Designing a minibinder against a pyrin domain-containing protein

The target was a pyrin domain-containing protein from Oryzias, or possibly one domain of it.

Target sequence: HGIIRDEREDPPKVLLEILYSLGNENFKNFIWHVTNGGFLERFPTIPPFKLEDKRREETVTVMFQSYSVHTLKVTKIVLQEMSEYNLVDKYLTDLPEIPGE

Starting binder: SRARRRRALRRLARAEELFAKPRLTEADRREIRRLGRELARDVGDPRVAYNFYIAGSLPYLFGRLGDAALEAELRRQQAANSRRLRRRIRRMQ

Computed backbone of the complex, before any changes:
């Protein structure tokens, strides 16, 4: 891999590479799940206007602004809901514990 | 206490110097993370540590990728966040 895997160092780059790995249809599905997902019980959905017509790069920014320390956990939940298990296994299998909020 | 408040203001000022650099070394990134953890303890809010890690990452990532507009917006947001944190520190008992 060319990615830095040290979670202390670069969670935004991990998310960006995940979003680059999604084709356009799956990227739209990812956005739909983040804006409309009832399965995100512990995490608020992002209002659709913040992600409508955004590029992958802007989506990374909005995700971290919305979910902060939990961003990769939310990403994992969404990818599992989309059955993107290969991406979860590749990027997200060993997420660190996040200190209290 | 006044000592904790003064120390937090010094740490924030140092972090702002680092955030102003157009490029960060790995040593700079380690220092930002350390300052963020120290400030999180000073204000009693662990989210400060993560916000500092992001502020030392996102603008520089998109700057290296050539997205100057997104880099500039993120730097403006970082500056606003720093002003809010400074006000919060000044109000500390």
């Amino acid at each position: 891999h060319g990615i830095i895997r040290d979670e202390r160092e670069d969670p935004p780059k991990v998310l960006l590479e995940i979003l680059y790995s999604l084709g356009n249809e799956n990227f739209k599905n990812f956005i739909w799940h983040v804006t409309n997902g009832g399965f995100l019980e512990r995490f608020p959905t992002i209002p659709p206007f913040k992600l409508e017509d955004k590029r992958r790069e802007e989506t990374v920014t909005v995700m971290f602004q919305s979910y902060s320390v939990h961003t990769l956990k939310v990403t994992k939940i969404v990818l599992q809901e989309m059955s993107e298990y290969n991406l979860v296994d590749k990027y997200l299998t060993d997420l660190p514990e996040i200190p209290g909020e | 206490s006044r000592a904790r408040r003064r120390r937090a203001l010094r740490r924030l000022a140092r972090a702002e110097e680092l955030f102003a650099k157009p490029r960060l070394t790995e040593a700079d990134r380690r220092e930002i993370r350390r300052l963020g953890r120290e400030l999180a303890r000073d204000v009693g809010d662990p989210r400060v540590a993560y916000n500092f890690y992001i502020a030392g990452s996102l603008p520089y990532l998109f700057g290296r990728l050539g997205d100057a507009a997104l880099e500039a917006e993120l730097r403006r947001q970082q500056a606003a966040n720093s002003r809010r944190l400074r006000r919060r520190i000044r109000r500390m008992q």

Every structure and every effect on binding described here was predicted by computer, and none was measured.

1. Y50W, S57N and L61V together lowered computed binding, so the starting design remained the incumbent. Binder Y50 had rested against target F64, S68 and V69, while S57 and L61 only grazed the area around target P12. The variant could not be placed reliably, leaving no new contacts to inspect. Tryptophan may have been too bulky, but asparagine and valine are also poor helix formers, so the cause stayed open.

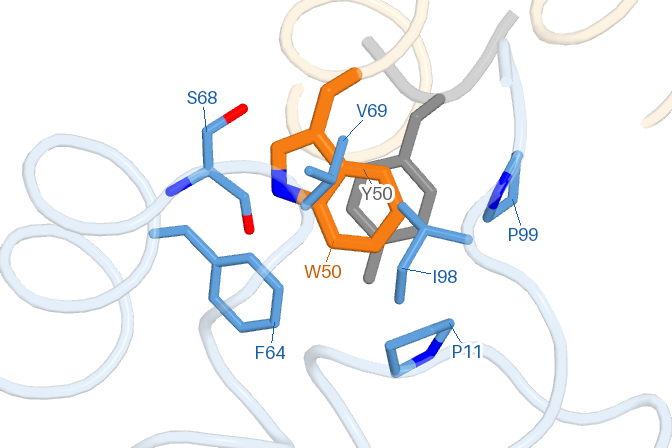
Y50W near target F64, S68 and V69, with the old side chain in gray, the new one in orange and target residues in blue. Throughout, dashed lines are the polar contacts of just the one model drawn; the text goes by what most predictions agree on, which may be fewer bonds.

2. With Y53E, F62H and L65E, predicted affinity fell. Binder Y53 had covered target P11, F62 had leaned on target E57, and L65 had brushed target L16 and Y20. No dependable binding geometry emerged. The edits removed nonpolar surface and brought negative charge toward an already acidic face, and either could have hurt.

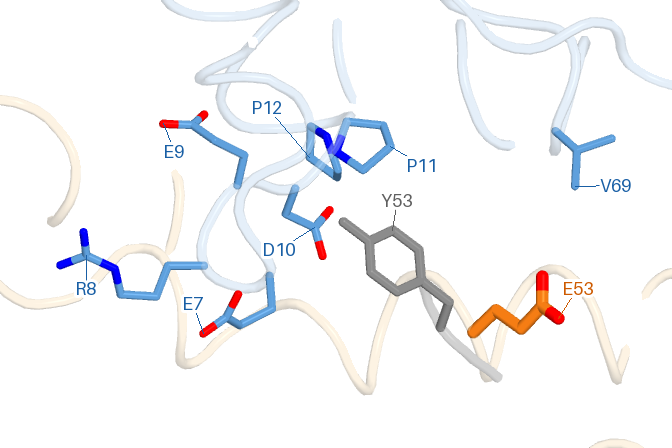
Y53E beside target E9, D10, P11 and P12.

3. Pairing P46T with L65A sent computed binding down. Binder P46 had touched E101 at the target's C-terminal end, and L65 had made only glancing contact. With the variant's position uncertain, these peripheral contacts explained little.

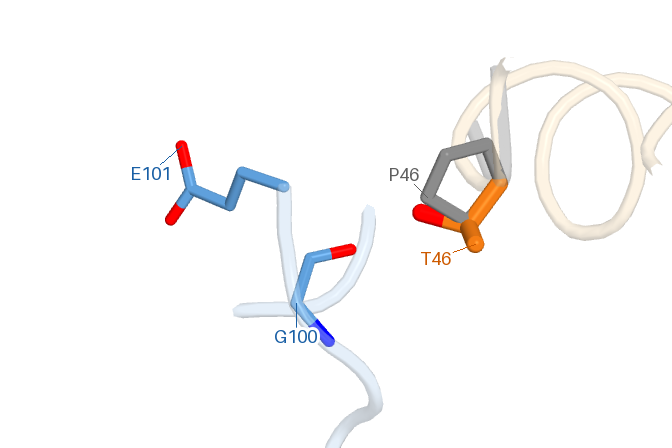
P46T near target G100 and E101, with the variant overlaid on the incumbent's pose.

4. P59I alone reduced predicted affinity. This proline in the binder's third helix had no consistent contact with the target, and the isoleucine variant had no trustworthy placement. Replacing a proline within a helix often steadies it, but no benefit showed in this background, and the contacts did not say why.

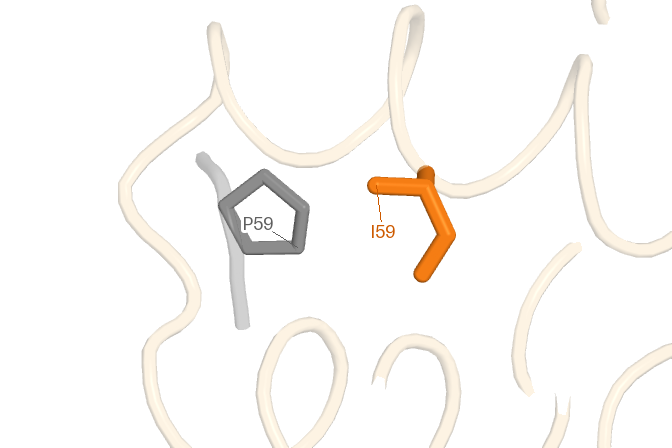
P59I overlaid on the incumbent's pose, with no target residue near enough to draw.

5. Computed binding went down after I54G and L70F. Binder I54 had sat against target F64, and L70, in the fourth helix, against target E57. The new complex was too uncertain to read. Glycine removes a hydrophobic side chain and loosens helices, while phenylalanine needs more room than leucine, so both edits were suspects.

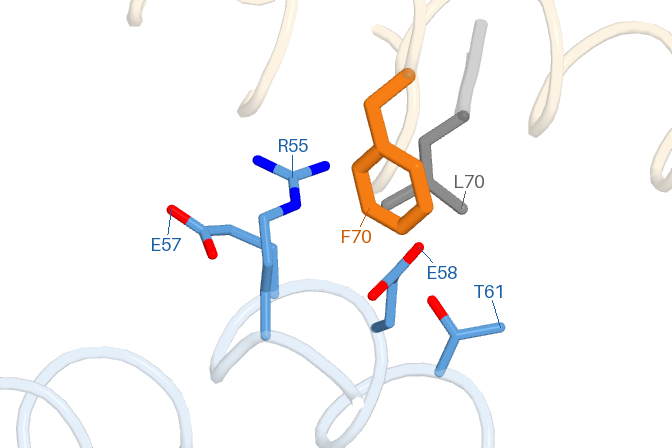
L70F among target R55, E57, E58 and T61.

6. The combination of Y50L, I54D and L74S made predicted affinity fall. Binder Y50 and I54 had shared target F64, and L74 had lain against target T61. No convincing arrangement replaced these contacts. Putting a charged aspartate against a phenylalanine ring was plausibly costly, although this step did not isolate it.

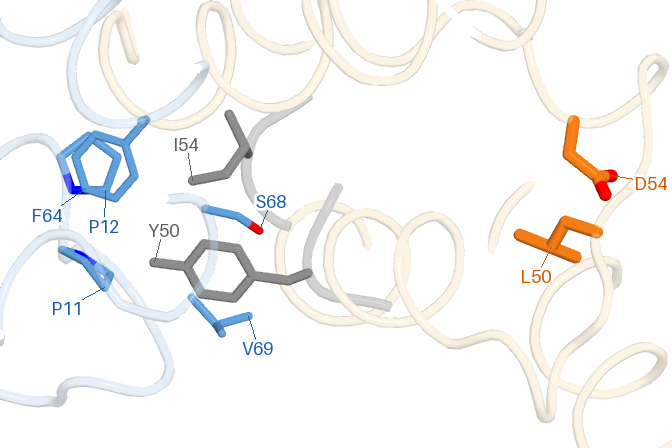
Y50L and I54D near target P11, F64 and V69, superimposed on the incumbent's pose.

7. Y50M, L58P and D67E brought computed binding down, and the binder's location became unclear. Besides changing the ring at position 50, they altered binder L58, which had met target P12, and loop residue D67, which had formed a salt bridge with target R55. A second proline directly before binder P59 could well have distorted the third helix. Glutamate kept the charge at 67 but changed its reach.

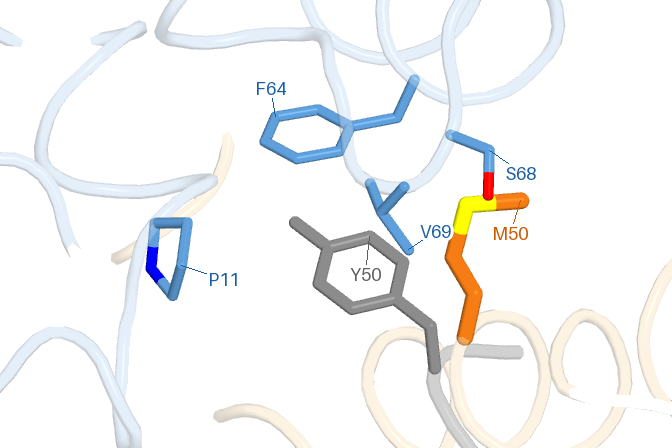
Y50M near target F64, S68 and V69, laid onto the incumbent's pose.

8. Predicted affinity dropped with E26V, R33L and L65R. In the binder's second helix, E26 had no regular partner, but R33 had paired with target E9, a salt bridge that leucine cannot make. Arginine at 65 might also have been uncomfortable near target K13 and L16. Without a reliable model of the complex, both ideas remained inferences.

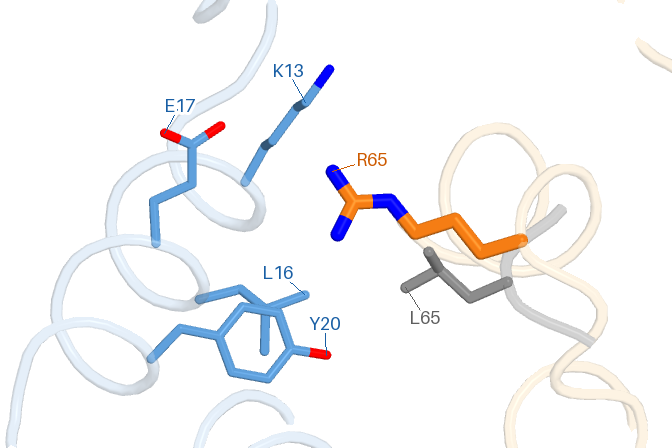
L65R near target K13, L16, E17 and Y20, overlaid on the incumbent's pose.

9. R33L with F62T took computed binding down and left the docking unresolved. The binder again gave up the arginine that had paired with target E9, along with the ring that had lain on target E57. Since R33L never appeared alone, the value of that salt bridge could not be separated out.

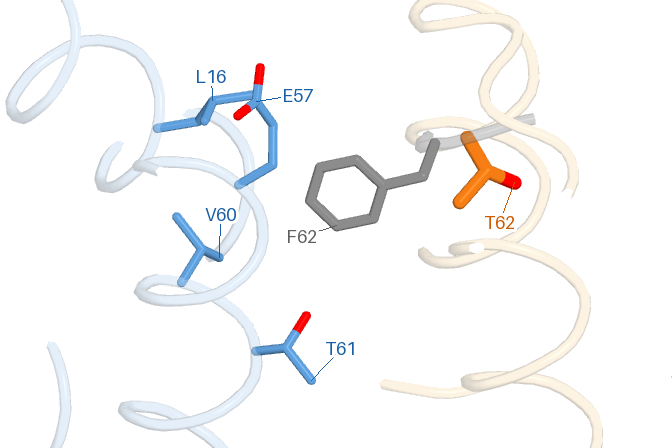
F62T near target L16, E57, V60 and T61, superimposed on the incumbent's pose.

10. After P46I and L61M, predicted affinity fell. Binder P46 had contacted target E101, and L61 had just reached target P12, K13 and L16. Both replacements stayed hydrophobic, yet no credible complex formed in the prediction. Proline may have suited the start of the third helix, which would also fit step 3, but the contacts offered no clear explanation.

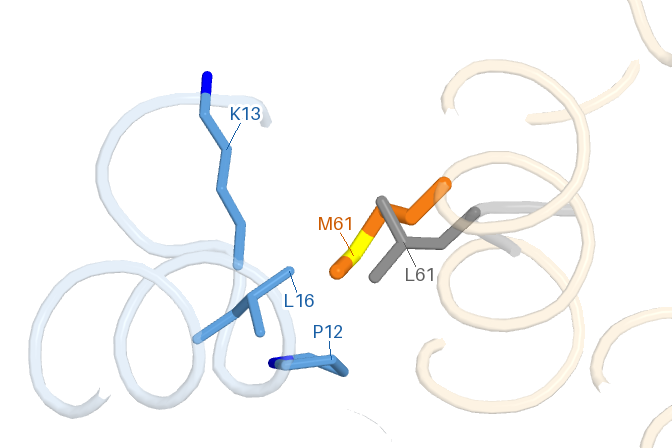
L61M beside target P12, K13 and L16.

11. L74N raised computed binding sharply, and this variant became the incumbent. Where leucine had simply pressed against target T61, asparagine made a hydrogen bond to it. The binder also shifted, so that its P46 met target P99, its N51 hydrogen-bonded to target S68, and its I54 reached target P11. Threonine has a hydroxyl that leucine cannot satisfy, and a directional bond there may have helped settle the whole interface.

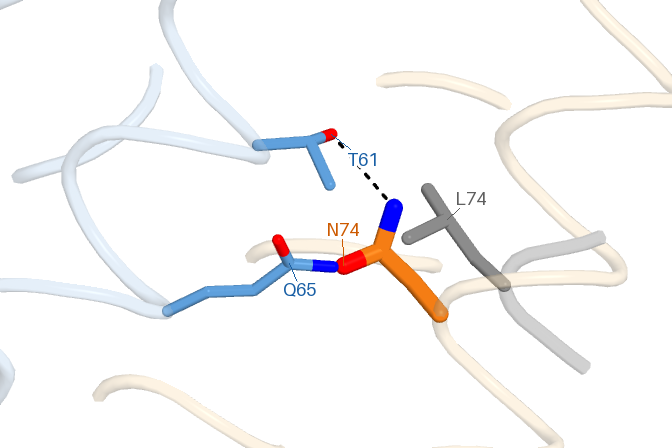
L74N beside target T61 and Q65.

12. On the new incumbent, L61F cut predicted affinity steeply. Binder L61 had by now settled against target P12, K13 and L16, whereas the phenylalanine variant could not be positioned with confidence. As the edit came alone, it suggested that hydrophobicity was not enough here and that a rigid ring fitted this surface less well than leucine.

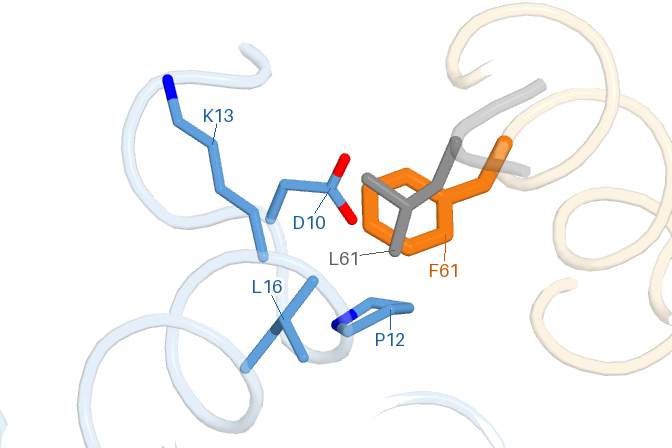
L61F near target D10, P12, K13 and L16.

13. F62R and L70F produced a large fall in computed binding. Binder F62 had lain across target E57 and V60, and L70 across target E57 and E58. Arginine could in principle have paired with a glutamate, but no reliable structure supported that. The nonpolar stems of these glutamates may have mattered as a packing surface.

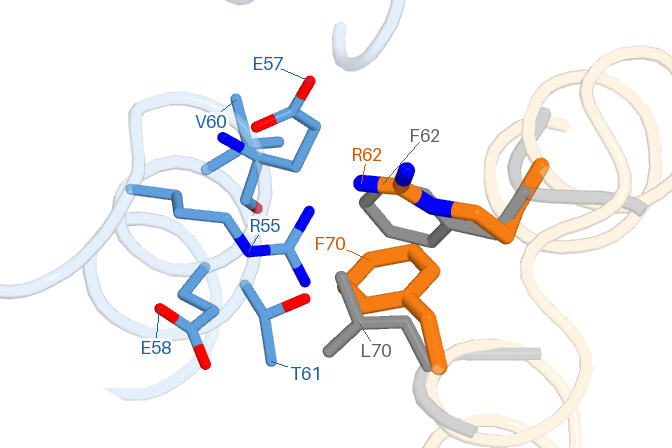
L70F and F62R near target E57, E58 and V60, laid onto the incumbent's pose.

14. With L70F by itself, predicted affinity fell a long way. The fit of binder L70 against target E57 and E58 gave way to an ill-defined complex, perhaps because the ring was too large for the space. This edit was therefore enough to cause a loss like that in step 13, leaving the effect of F62R unknown.

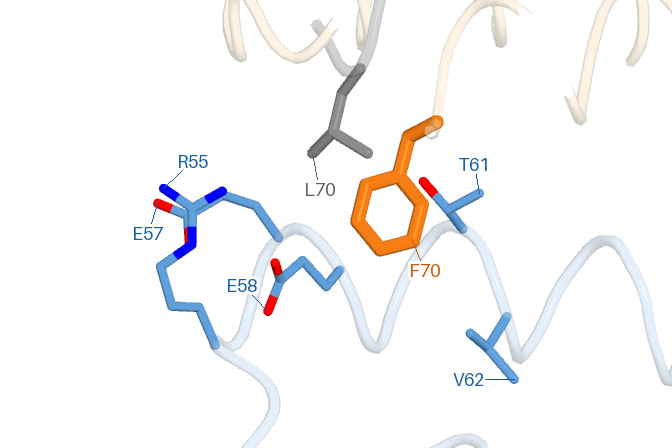
L70F among target R55, E57, E58, T61 and V62.

15. Combining F62H with L70F drove computed binding far down. Both binder residues that had covered target E57 were changed, and the placement was again doubtful. Histidine evidently did not rescue L70F, but little else could be learned about it.

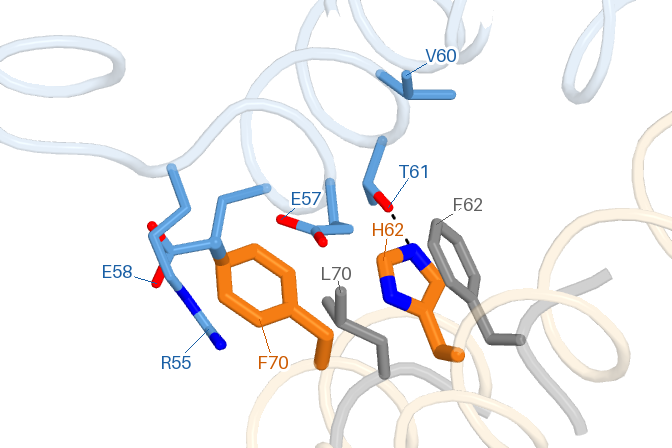
L70F and F62H beside target E57, E58, V60 and T61.

16. P46A, L65W and L70R lowered predicted affinity greatly. Binder P46 had rested on target P99, L65 had skimmed target L16, and L70 had covered target E57 and E58. Even with a positive charge offered to those glutamates, no well-defined complex appeared. Loss of the leucine's fit would agree with step 14, though the other edits may have contributed.

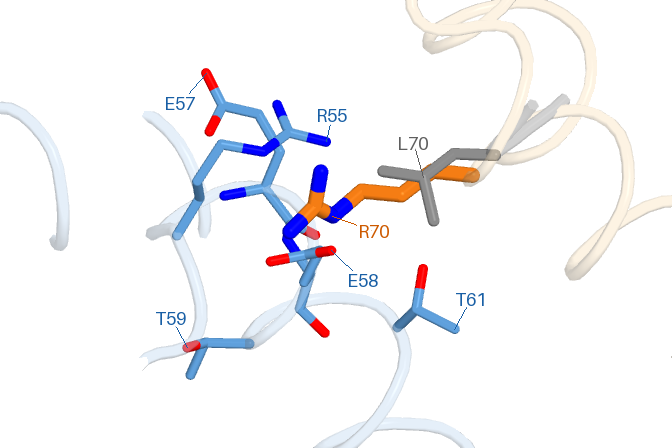
L70R near target R55, E57 and E58, overlaid on the incumbent's pose.

17. Y50F and E73R sent computed binding up by a wide margin, and both passed into the incumbent. Binder R73 kept the hydrogen bond that E73 had made to target Q65, while adding a salt bridge to target E58 and packing against target T61. Binder F50 retained target S68 and V69 and also reached F64. Elsewhere, binder Y53 lost a hydrogen bond to the backbone of target E9, and F62 lost touch with target V60. Reversing a charge beside an acidic patch was the more persuasive explanation, but the edits were not tested separately here.

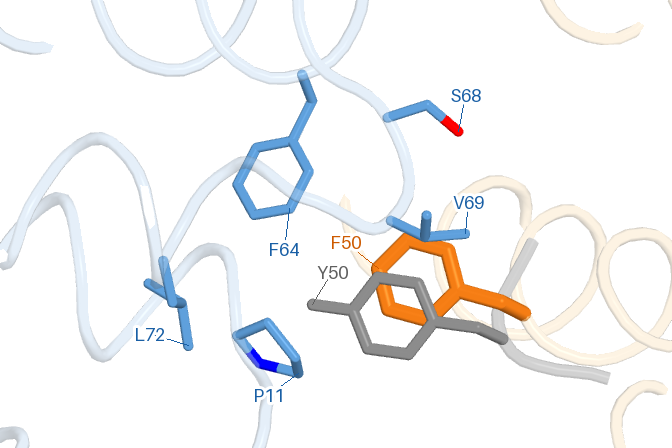
Y50F near target P11, F64, S68 and V69.

18. Predicted affinity rose with F50Y, P59I and R64Q, and all three were carried forward. The restored binder Y50 touched only target V69, binder R47 lost contact with that valine, and Y53 came away from target D10. Positions 59 and 64 of the binder had no lasting target contact before or after, so the contacts did not explain the gain. An effect on the binder's own helix was possible, but P59I alone had lowered computed binding in step 4, so any benefit from it depended on context. The rise without F50 also pointed toward R73 as the useful edit in step 17.

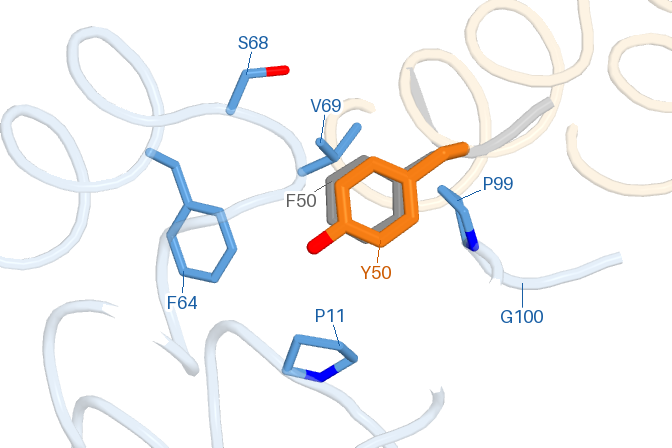
F50Y near target F64, S68, V69 and P99.

19. N74Q made computed binding go down, and the incumbent was kept. Binder N74 had hydrogen-bonded to target T61, which glutamine hardly reached. Binder Y50 gained a hydrogen bond to the backbone of target S68, but N51 lost its bond to that serine, and R73 and Q77 lost their packing on target T61 and Q65, respectively. Glutamine carries the same amide one carbon farther out, so side-chain length seemed to matter as well as polarity.

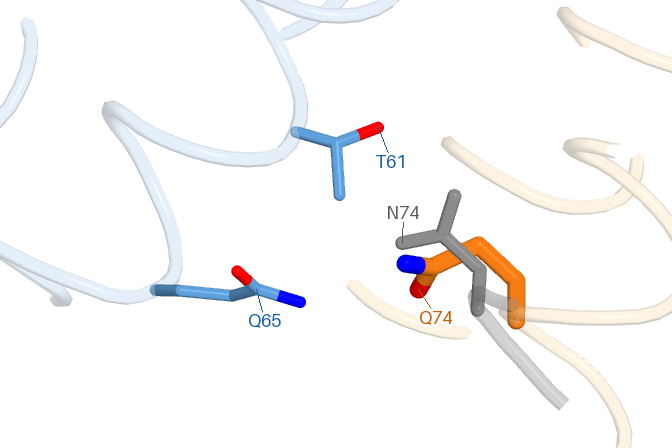
N74Q beside target T61 and Q65.

The best design overall came from step 18. It carried P59I, R64Q, E73R and L74N, with a confidently modelled interface and a predicted affinity far above that of the start.

Final binder: SRARRRRALRRLARAEELFAKPRLTEADRREIRRLGRELARDVGDPRVAYNFYIAGSLIYLFGQLGDAALEARNRRQQAANSRRLRRRIRRMQ

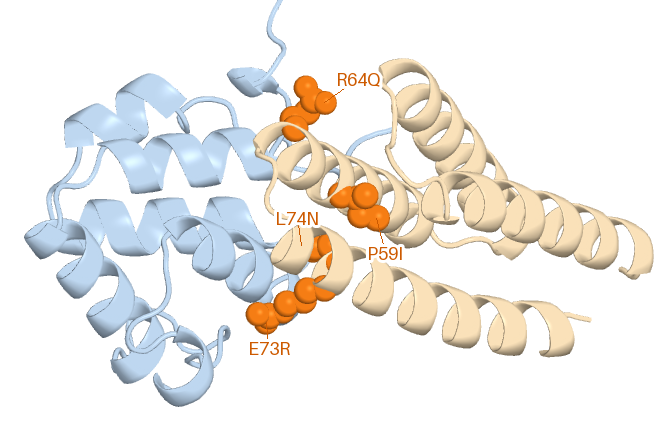
The final complex, with the target in pale blue, the binder in pale orange and the side chains that differ from the start as orange spheres.

For this target, the predictions favored well-placed polar groups along the helix bearing E58, T61 and Q65. The clearest case was asparagine at binder position 74, hydrogen-bonded to target T61, where both leucine and glutamine did less well. Beside it, binder R73 paired with target E58 and joined Q77 in bonding to target Q65. Leucine at binder position 70 fitted against target E57 and E58, with F62 also covering E57.

The favored design also laid nonpolar side chains from its third helix, I54, L58 and L61, over target P11, P12, L16 and F64. Binder Y53 sat on target P11, and either tyrosine or phenylalanine served at position 50 against target V69. Around this patch, binder N51 and S57 hydrogen-bonded to target S68 and D10, and binder R29 and D67 formed salt bridges with target D10 and R55, although none of these polar contacts was tested alone.

The predictions argued most directly against phenylalanine at binder positions 61 and 70 and against a longer amide at 74. More tentatively, since those edits came in groups, they disfavored acidic residues at 53 and 54, glycine or proline in place of the third helix's contact residues, and giving up F62.